Student: The target is factor B, a regulatory component of mitochondrial ATP synthase: MYRGFDHLDGLTCVEEIKLNKCIYIEDACLERLSSIENLHESLYMMEVVSCGNVTDRGVIALHKLRNLEYLFLSDLPGIKDKQTTVDRLKTALPRLDIALDLD

The starting minibinder is: DSSVTLRLKSASAKLEFAAVLQAAADNPPSPSPLENPEIRREESRRLVREFEEKYLDDEEGEIVFTGKEAEILLLLISDLIERR

Predicted complex (target, then binder):
Amino acid sequence: MYRGFDHLDGLTCVEEIKLNKCIYIEDACLERLSSIENLHESLYMMEVVSCGNVTDRGVIALHKLRNLEYLFLSDLPGIKDKQTTVDRLKTALPRLDIALDLD
Amino acid sequence: DSSVTLRLKSASAKLEFAAVLQAAADNPPSPSPLENPEIRREESRRLVREFEEKYLDDEEGEIVFTGKEAEILLLLISDLIERR
Repeated sequence: MYRGFDHLDGLTCVEEIKLNKCIYIEDACLERLSSIENLHESLYMMEVVSCGNVTDRGVIALHKLRNLEYLFLSDLPGIKDKQTTVDRLKTALPRLDIALDLD
Repeated sequence: DSSVTLRLKSASAKLEFAAVLQAAADNPPSPSPLENPEIRREESRRLVREFEEKYLDDEEGEIVFTGKEAEILLLLISDLIERR
């Protein structure tokens, strides 16, 4: 089937992903998303807001997105160690601009 | 209300993205033990049709999915990864 072999190439077209109030997203979802090689080429900005089942683990997995330039994190009650999370992301992606609004 | 917003490189890239969604909908993921796979497949195919109807003629690069459609989109994308 022609579509079965070409479908992953379509992900190289995605530049920004914004997730808002996605209660069905867990760390494994972010880990899987971050493992998509085609997304590594194009994705430069991501926002994760009010996703209550996301923890430090899922956010740290975003380090695999090597072209990520901007990351906005807000209202994430599952993040328990903000400093370690930021440090690990910055170590892997030194030019990443991380904006945190963790009330 | 939940939402997933994607920005594509260009309006023409929407055809490539539709192919991603269609491929996922044609090969539905293994459902959770609590989900009916026939219903999930049907919802996935409806999401693809609605995307094509709403966005393929639109000149904007931004795509927004809300509520149940946002959940289905993320599950479809996540499942494609597991099949590699």

How does it sit?

Tutor: Its first strand pairs with target residues E15 to N20. Its first helix covers the target's H7, G10, L11, C13 and V14, and its third meets Y24, I25, R32 and I36. All structures and binding effects here are computed, not measured.

Student: Take N to R at position 27 and S to D at position 78. Binder N27 has no steady contact; S78 hydrogen-bonds to target R32. Is this bad news for binding?

Tutor: No, the prediction is good news, and this becomes the baseline. D78 replaces binder E82 as R32's salt-bridge partner, while R27 stays uninvolved. The new charge pairing probably helps, though neither mutation is isolated.

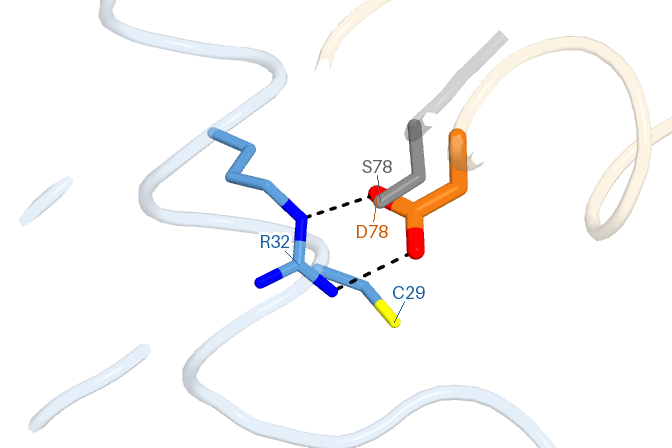
S to D at position 78 near target C29 and R32, with the old side chain gray, the new orange and target residues blue. Each close-up shows one of several predicted models, with close polar atoms joined by dashes; a bond that most other predictions lack is treated as absent in the text.

Student: True or false: F to Y at position 17 with R to L at position 84 weakens binding. The old residues touch target V14 and F5, respectively.

Tutor: True, predicted binding is far weaker, so the baseline stays. Y17 keeps V14, but L84 trades F5 for target L8. Leucine may lack the reach, or Y17's hydroxyl may suit its greasy surroundings poorly.

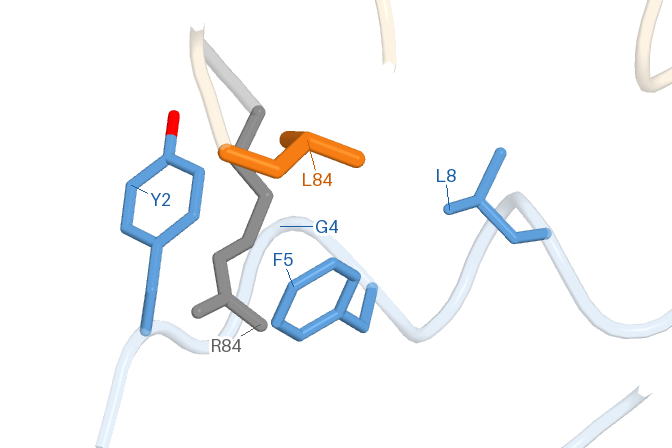
R to L at position 84, with target Y2, G4, F5 and L8.

Student: Binder E71 rests on target Y24, hydrogen-bonding through backbone; I81 touches R32, L33 and I36. What do E to D at position 71 and I to E at position 81 do to affinity?

Tutor: They lower predicted affinity and are dropped. D71 loses the hydrogen bond, and E81 exchanges L33 for S35. A charge plausibly fits badly beside that hydrophobic patch.

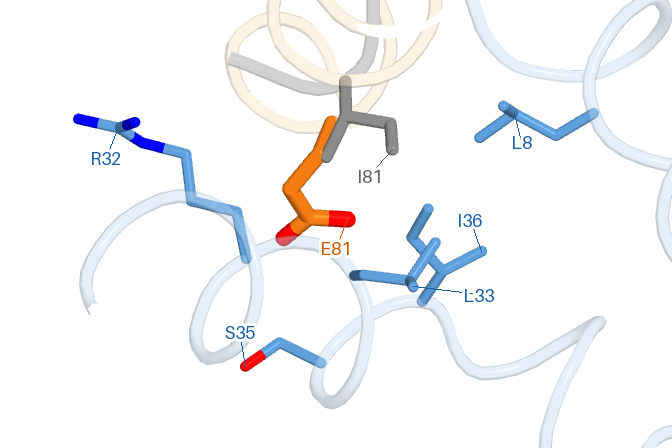
I to E at position 81, with target L8, R32, L33, S35 and I36.

Student: What's the effect of L to R at position 6 and I to T at position 81? Binder L6 lies against target I17, and I81 against R32, L33 and I36.

Tutor: Negative, strongly so in the prediction; we keep the baseline. The mutant can't be placed reliably, so its contacts are unknown. Making both hydrophobic anchors polar is a likely cause.

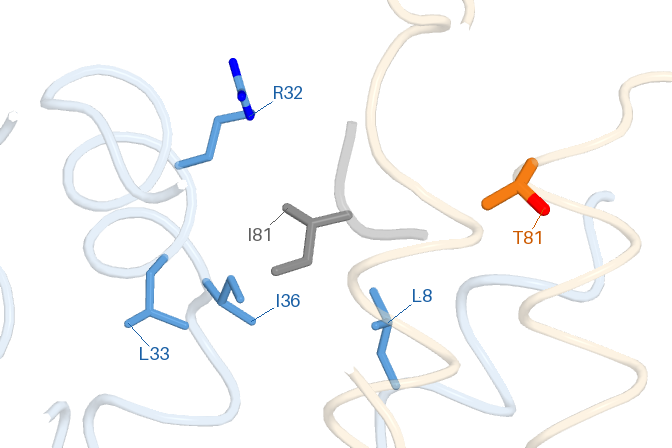
I to T at position 81, laid onto the earlier pose, with target L8, R32, L33 and I36.

Student: Is binding lost with S to T at position 2 and L to K at position 8? Binder S2 touches target K21 and hydrogen-bonds to Y24; L8 covers C13 and V14.

Tutor: Yes, modelled binding declines, and both are discarded. T2 moves to N20 and C22, K8 finds no steady partner, and the strand pairing slips as the pose shifts. Leucine may help hold the strand in register.

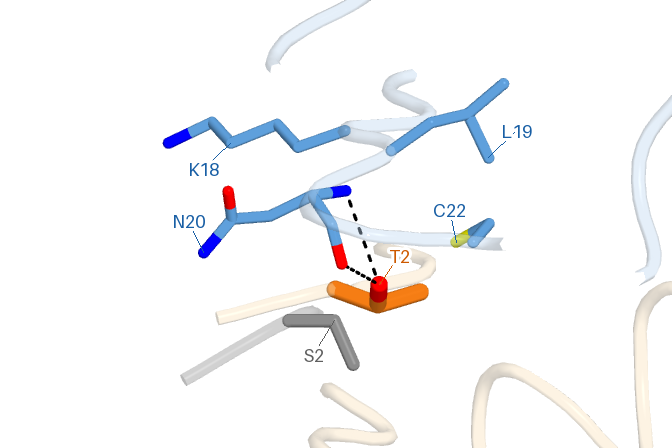
S to T at position 2, with the old binder laid onto the new pose, near target K18, L19, N20 and C22.

Student: Are L to F at position 73 and L to V at position 75 bad news? Neither third-helix leucine steadily touches the target.

Tutor: No, predicted binding improves, making this the baseline. Neither replacement steadily touches it either, so contacts don't explain the gain. Perhaps the helix sits better within the binder.

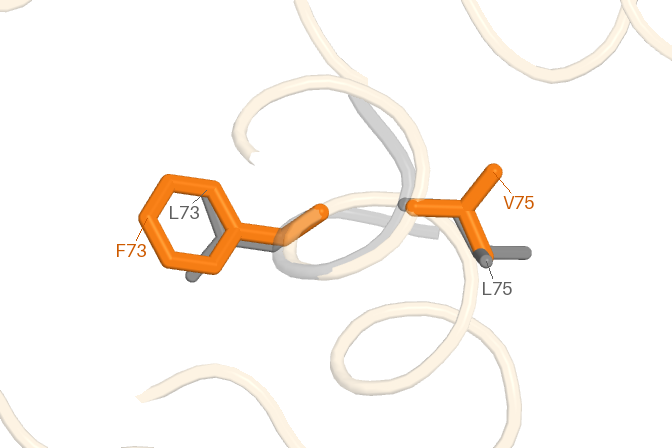
L to F at position 73 and L to V at position 75, with no target residue close enough to draw.

Student: True or false: D to E at position 1 with S to A at position 44 weakens binding. Binder D1 grazes target N20 and K21; S44 has no steady contact.

Tutor: False; computed binding barely shifts, and the baseline stands. E1 grazes the same residues and A44 stays uninvolved, suggesting little is at stake.

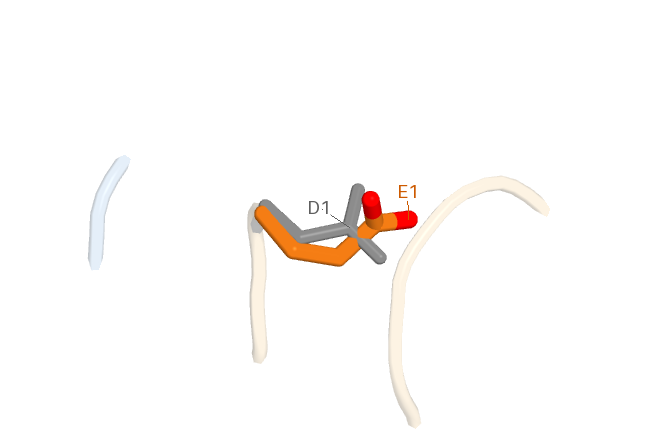
D to E at position 1, with no target residue close enough to draw.

Student: What do F to W at position 17 and L to D at position 80 do to affinity? The old residues touch target V14 and L8, respectively.

Tutor: They lower it in the model, so neither is kept. W17 adds contact with G10 and L11, including a hydrogen bond to G10's backbone, but binder V20 loses both residues, and D80 leaves L8. The larger ring may simply displace a neighbor, while aspartate makes a poor partner for leucine.

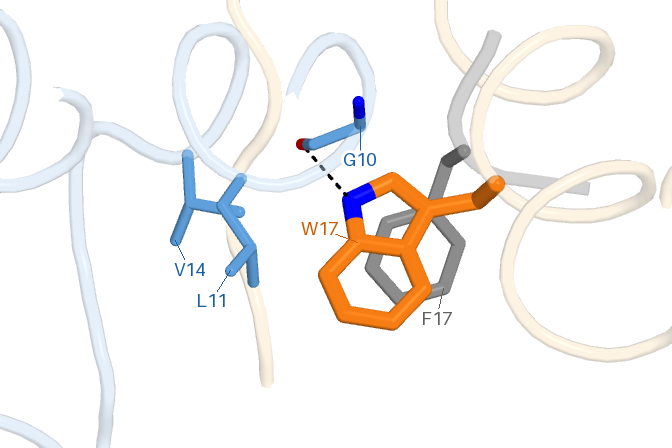
F to W at position 17, with target G10, L11 and V14.

Student: What's the effect of S to E at position 3 and E to A at position 16? Binder S3 pairs with target N20 through backbone; binder E16 brushes D9 and G10.

Tutor: Neutral, as predicted, leaving the baseline unchanged. A16 still brushes G10, and E3 keeps the pairing, presumably because that needs no particular side chain.

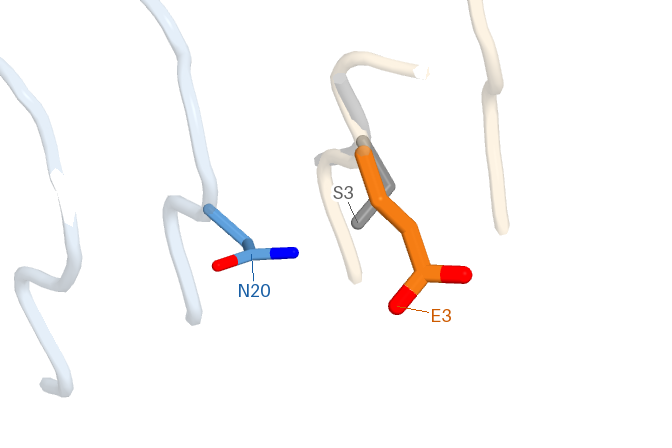
S to E at position 3, beside target N20.

Student: Is binding lost with S to E at position 3, again at the N20 pairing, plus E to K at position 82, which leans on target R32?

Tutor: No, predicted binding is preserved, and the baseline remains. The pairing holds, and K82 touches R32 despite their like charges. With D78 supplying the salt bridge, an acid here seems dispensable.

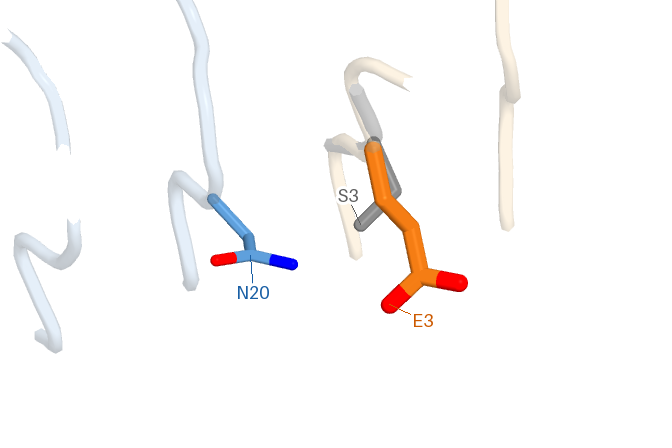
S to E at position 3, with target N20.

Student: Are T to Y at position 5 and K to Y at position 9 bad news? Binder T5 pairs with and touches target K18; K9 pairs with C13 and touches C13 and E15.

Tutor: Neither good nor bad in the prediction, so we keep the baseline. Both tyrosines retain those contacts, probably with room to spare for their rings.

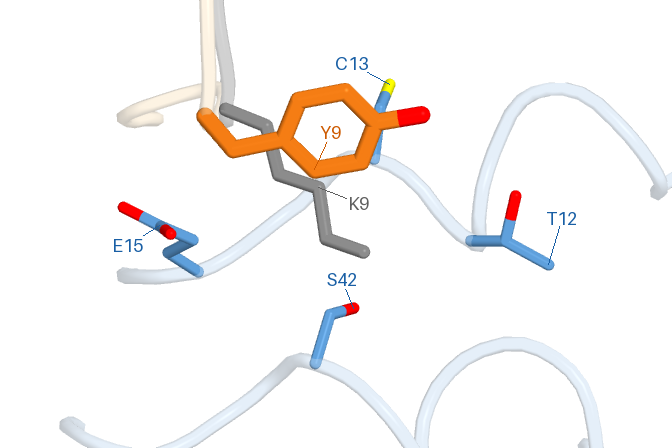
K to Y at position 9, with target T12, C13, E15 and S42.

Student: True or false: V to W at position 4 with K to W at position 9 weakens binding. Binder V4 touches target L19; K9 meets C13 and E15.

Tutor: True, modelled binding is much weaker, and both are dropped. W9 keeps its contacts and W4 adds I17, but binder L74 and I81 lose C22 and L33. Since position 9 accepts tyrosine, I suspect crowding at position 4.

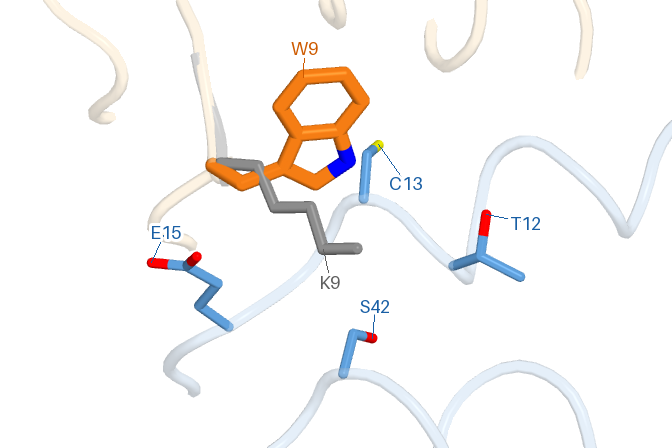
K to W at position 9, with target T12, C13, E15 and S42.

Student: What do G to W at position 67 and E to W at position 82 do to affinity? Binder G67 skims target Y24, and E82 touches R32.

Tutor: They lower predicted affinity sharply; the baseline holds. Each tryptophan keeps its position's partner, but binder E71 loses its Y24 hydrogen bond, D78 loses C29, and I81 loses R32. Added bulk, or losing a flexible loop glycine, may unseat the third helix.

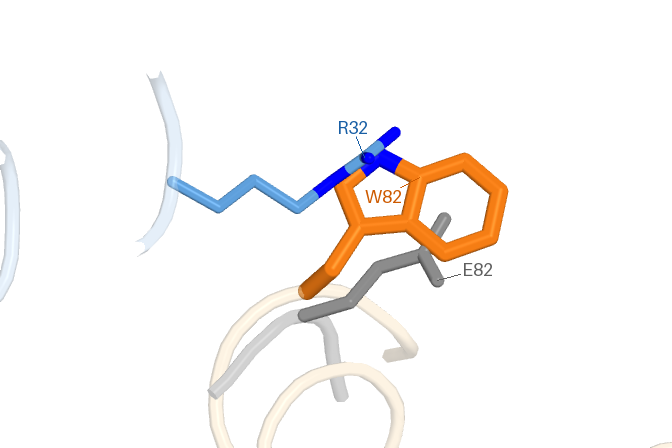
E to W at position 82, beside target R32.

Student: What's the effect of R to L at position 7 and E to R at position 82? Binder R7 pairs with target E15 and E16 and lies against E16; E82 touches R32.

Tutor: Neutral in the model, so nothing carries forward. L7 keeps those contacts, suggesting the backbone matters more than the charge. R82, like lysine, is tolerated beside R32.

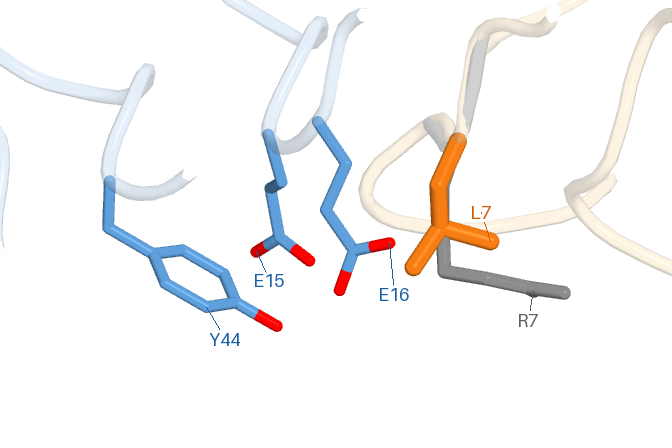
R to L at position 7, with target E15, E16 and Y44.

Student: Is binding lost with V to L at position 4 and R to L at position 84? Binder V4 touches target L19, and R84 touches F5 and L8.

Tutor: Yes, predicted binding declines steeply, and the baseline stays. L4 keeps L19, but L84 loses F5, and the third helix loses contacts with C22 and C29. Both mutants with L84 fare very poorly, as do both that enlarge V4, so either could be responsible.

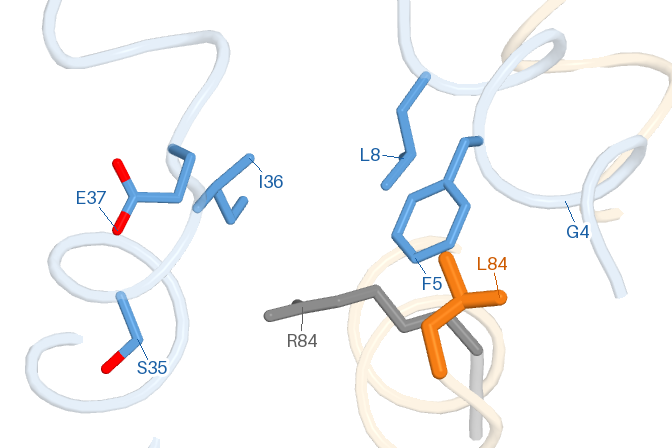
R to L at position 84, with target G4, F5, L8, S35, I36 and E37.

Student: Are F to L at position 17 and E to D at position 82 bad news? The old residues meet target V14 and R32, respectively.

Tutor: Yes, bad news for computed binding; neither is kept. D82 still touches R32, but L17 leaves V14 and only grazes C13. Phenylalanine may fit best here, though all its replacements come with another mutation.

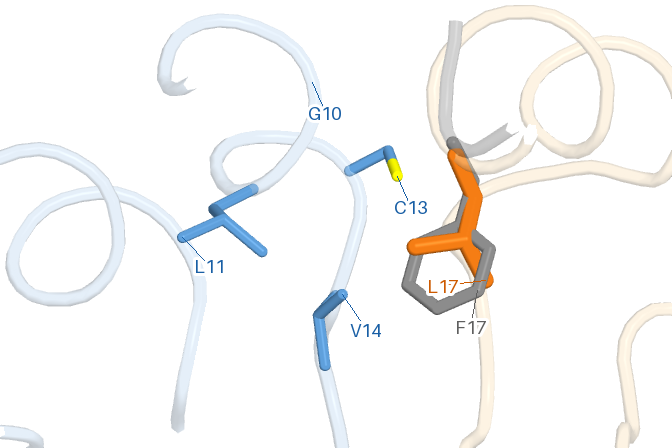
F to L at position 17, with target G10, L11, C13 and V14.

Student: True or false: D to M at position 1 with E to F at position 82 weakens binding. Binder D1 brushes target N20 and K21; E82 touches R32.

Tutor: True, it is predicted to be weaker, so the baseline stands. Both positions keep their partners, but binder I81 loses R32 and D78 loses C29, as in the W82 mutant. An aromatic ring here may disturb its neighbors.

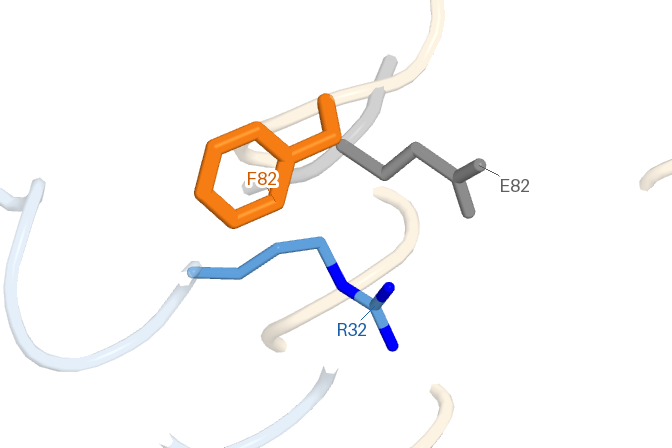
E to F at position 82, beside target R32.

Student: What do S to G at position 2 and V to W at position 20 do to affinity? Binder S2 touches target K21 and hydrogen-bonds to Y24; V20 covers G10 and L11.

Tutor: They lower expected affinity and are dropped. G2 loses the hydrogen bond. W20 reaches H7 and L8 but leaves G10, while binder F17 and A23 lose V14 and H7, suggesting it props the first helix away.

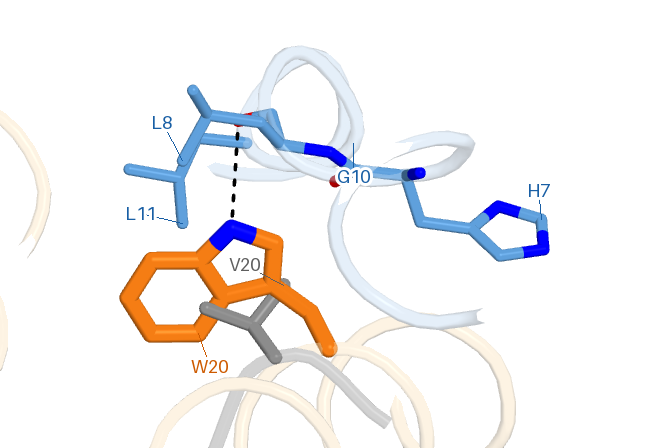
V to W at position 20, with target H7, L8, G10 and L11.

Student: Which design is best overall?

Tutor: The baseline carrying R27, F73, V75 and D78, whose interface is confidently modelled and whose predicted binding is far better than the start's: DSSVTLRLKSASAKLEFAAVLQAAADRPPSPSPLENPEIRREESRRLVREFEEKYLDDEEGEIVFTGKEAEIFLVLIDDLIERR

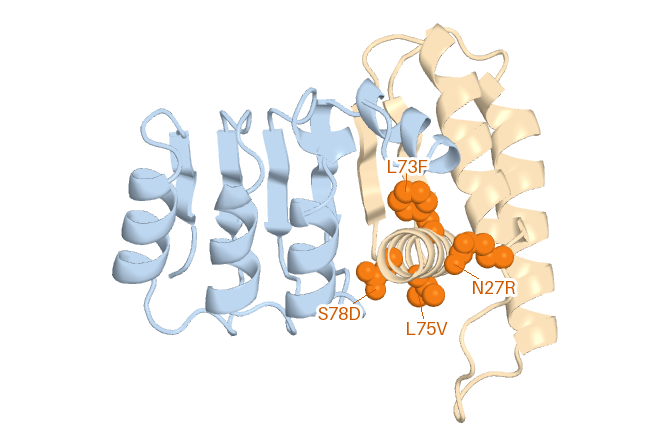
The final complex, with the target pale blue, the binder pale orange and side chains that differ from the start as orange spheres.

Student: So what does this target want?

Tutor: The predictions favor a paired binder strand with hydrophobic V4, L6 and L8 against target L19, I17 and V14. Positions 3, 5, 7 and 9 pair through backbone and accept some variation. In the first helix, they favor F17 and a compact V20 over target V14, G10 and L11.

They also favor binder S2 and E71 hydrogen-bonding to target Y24, acidic D78 facing R32, hydrophobic L74, L80 and I81, and a long R84 reaching F5. F73 and V75 seem to help indirectly, and position 82 tolerates long side chains of either charge.

They disfavor polar replacements of the hydrophobic anchors, extra bulk at 4, 20 or 67, and aromatics at 82. Because the mutations come in pairs, these individual preferences remain inferences.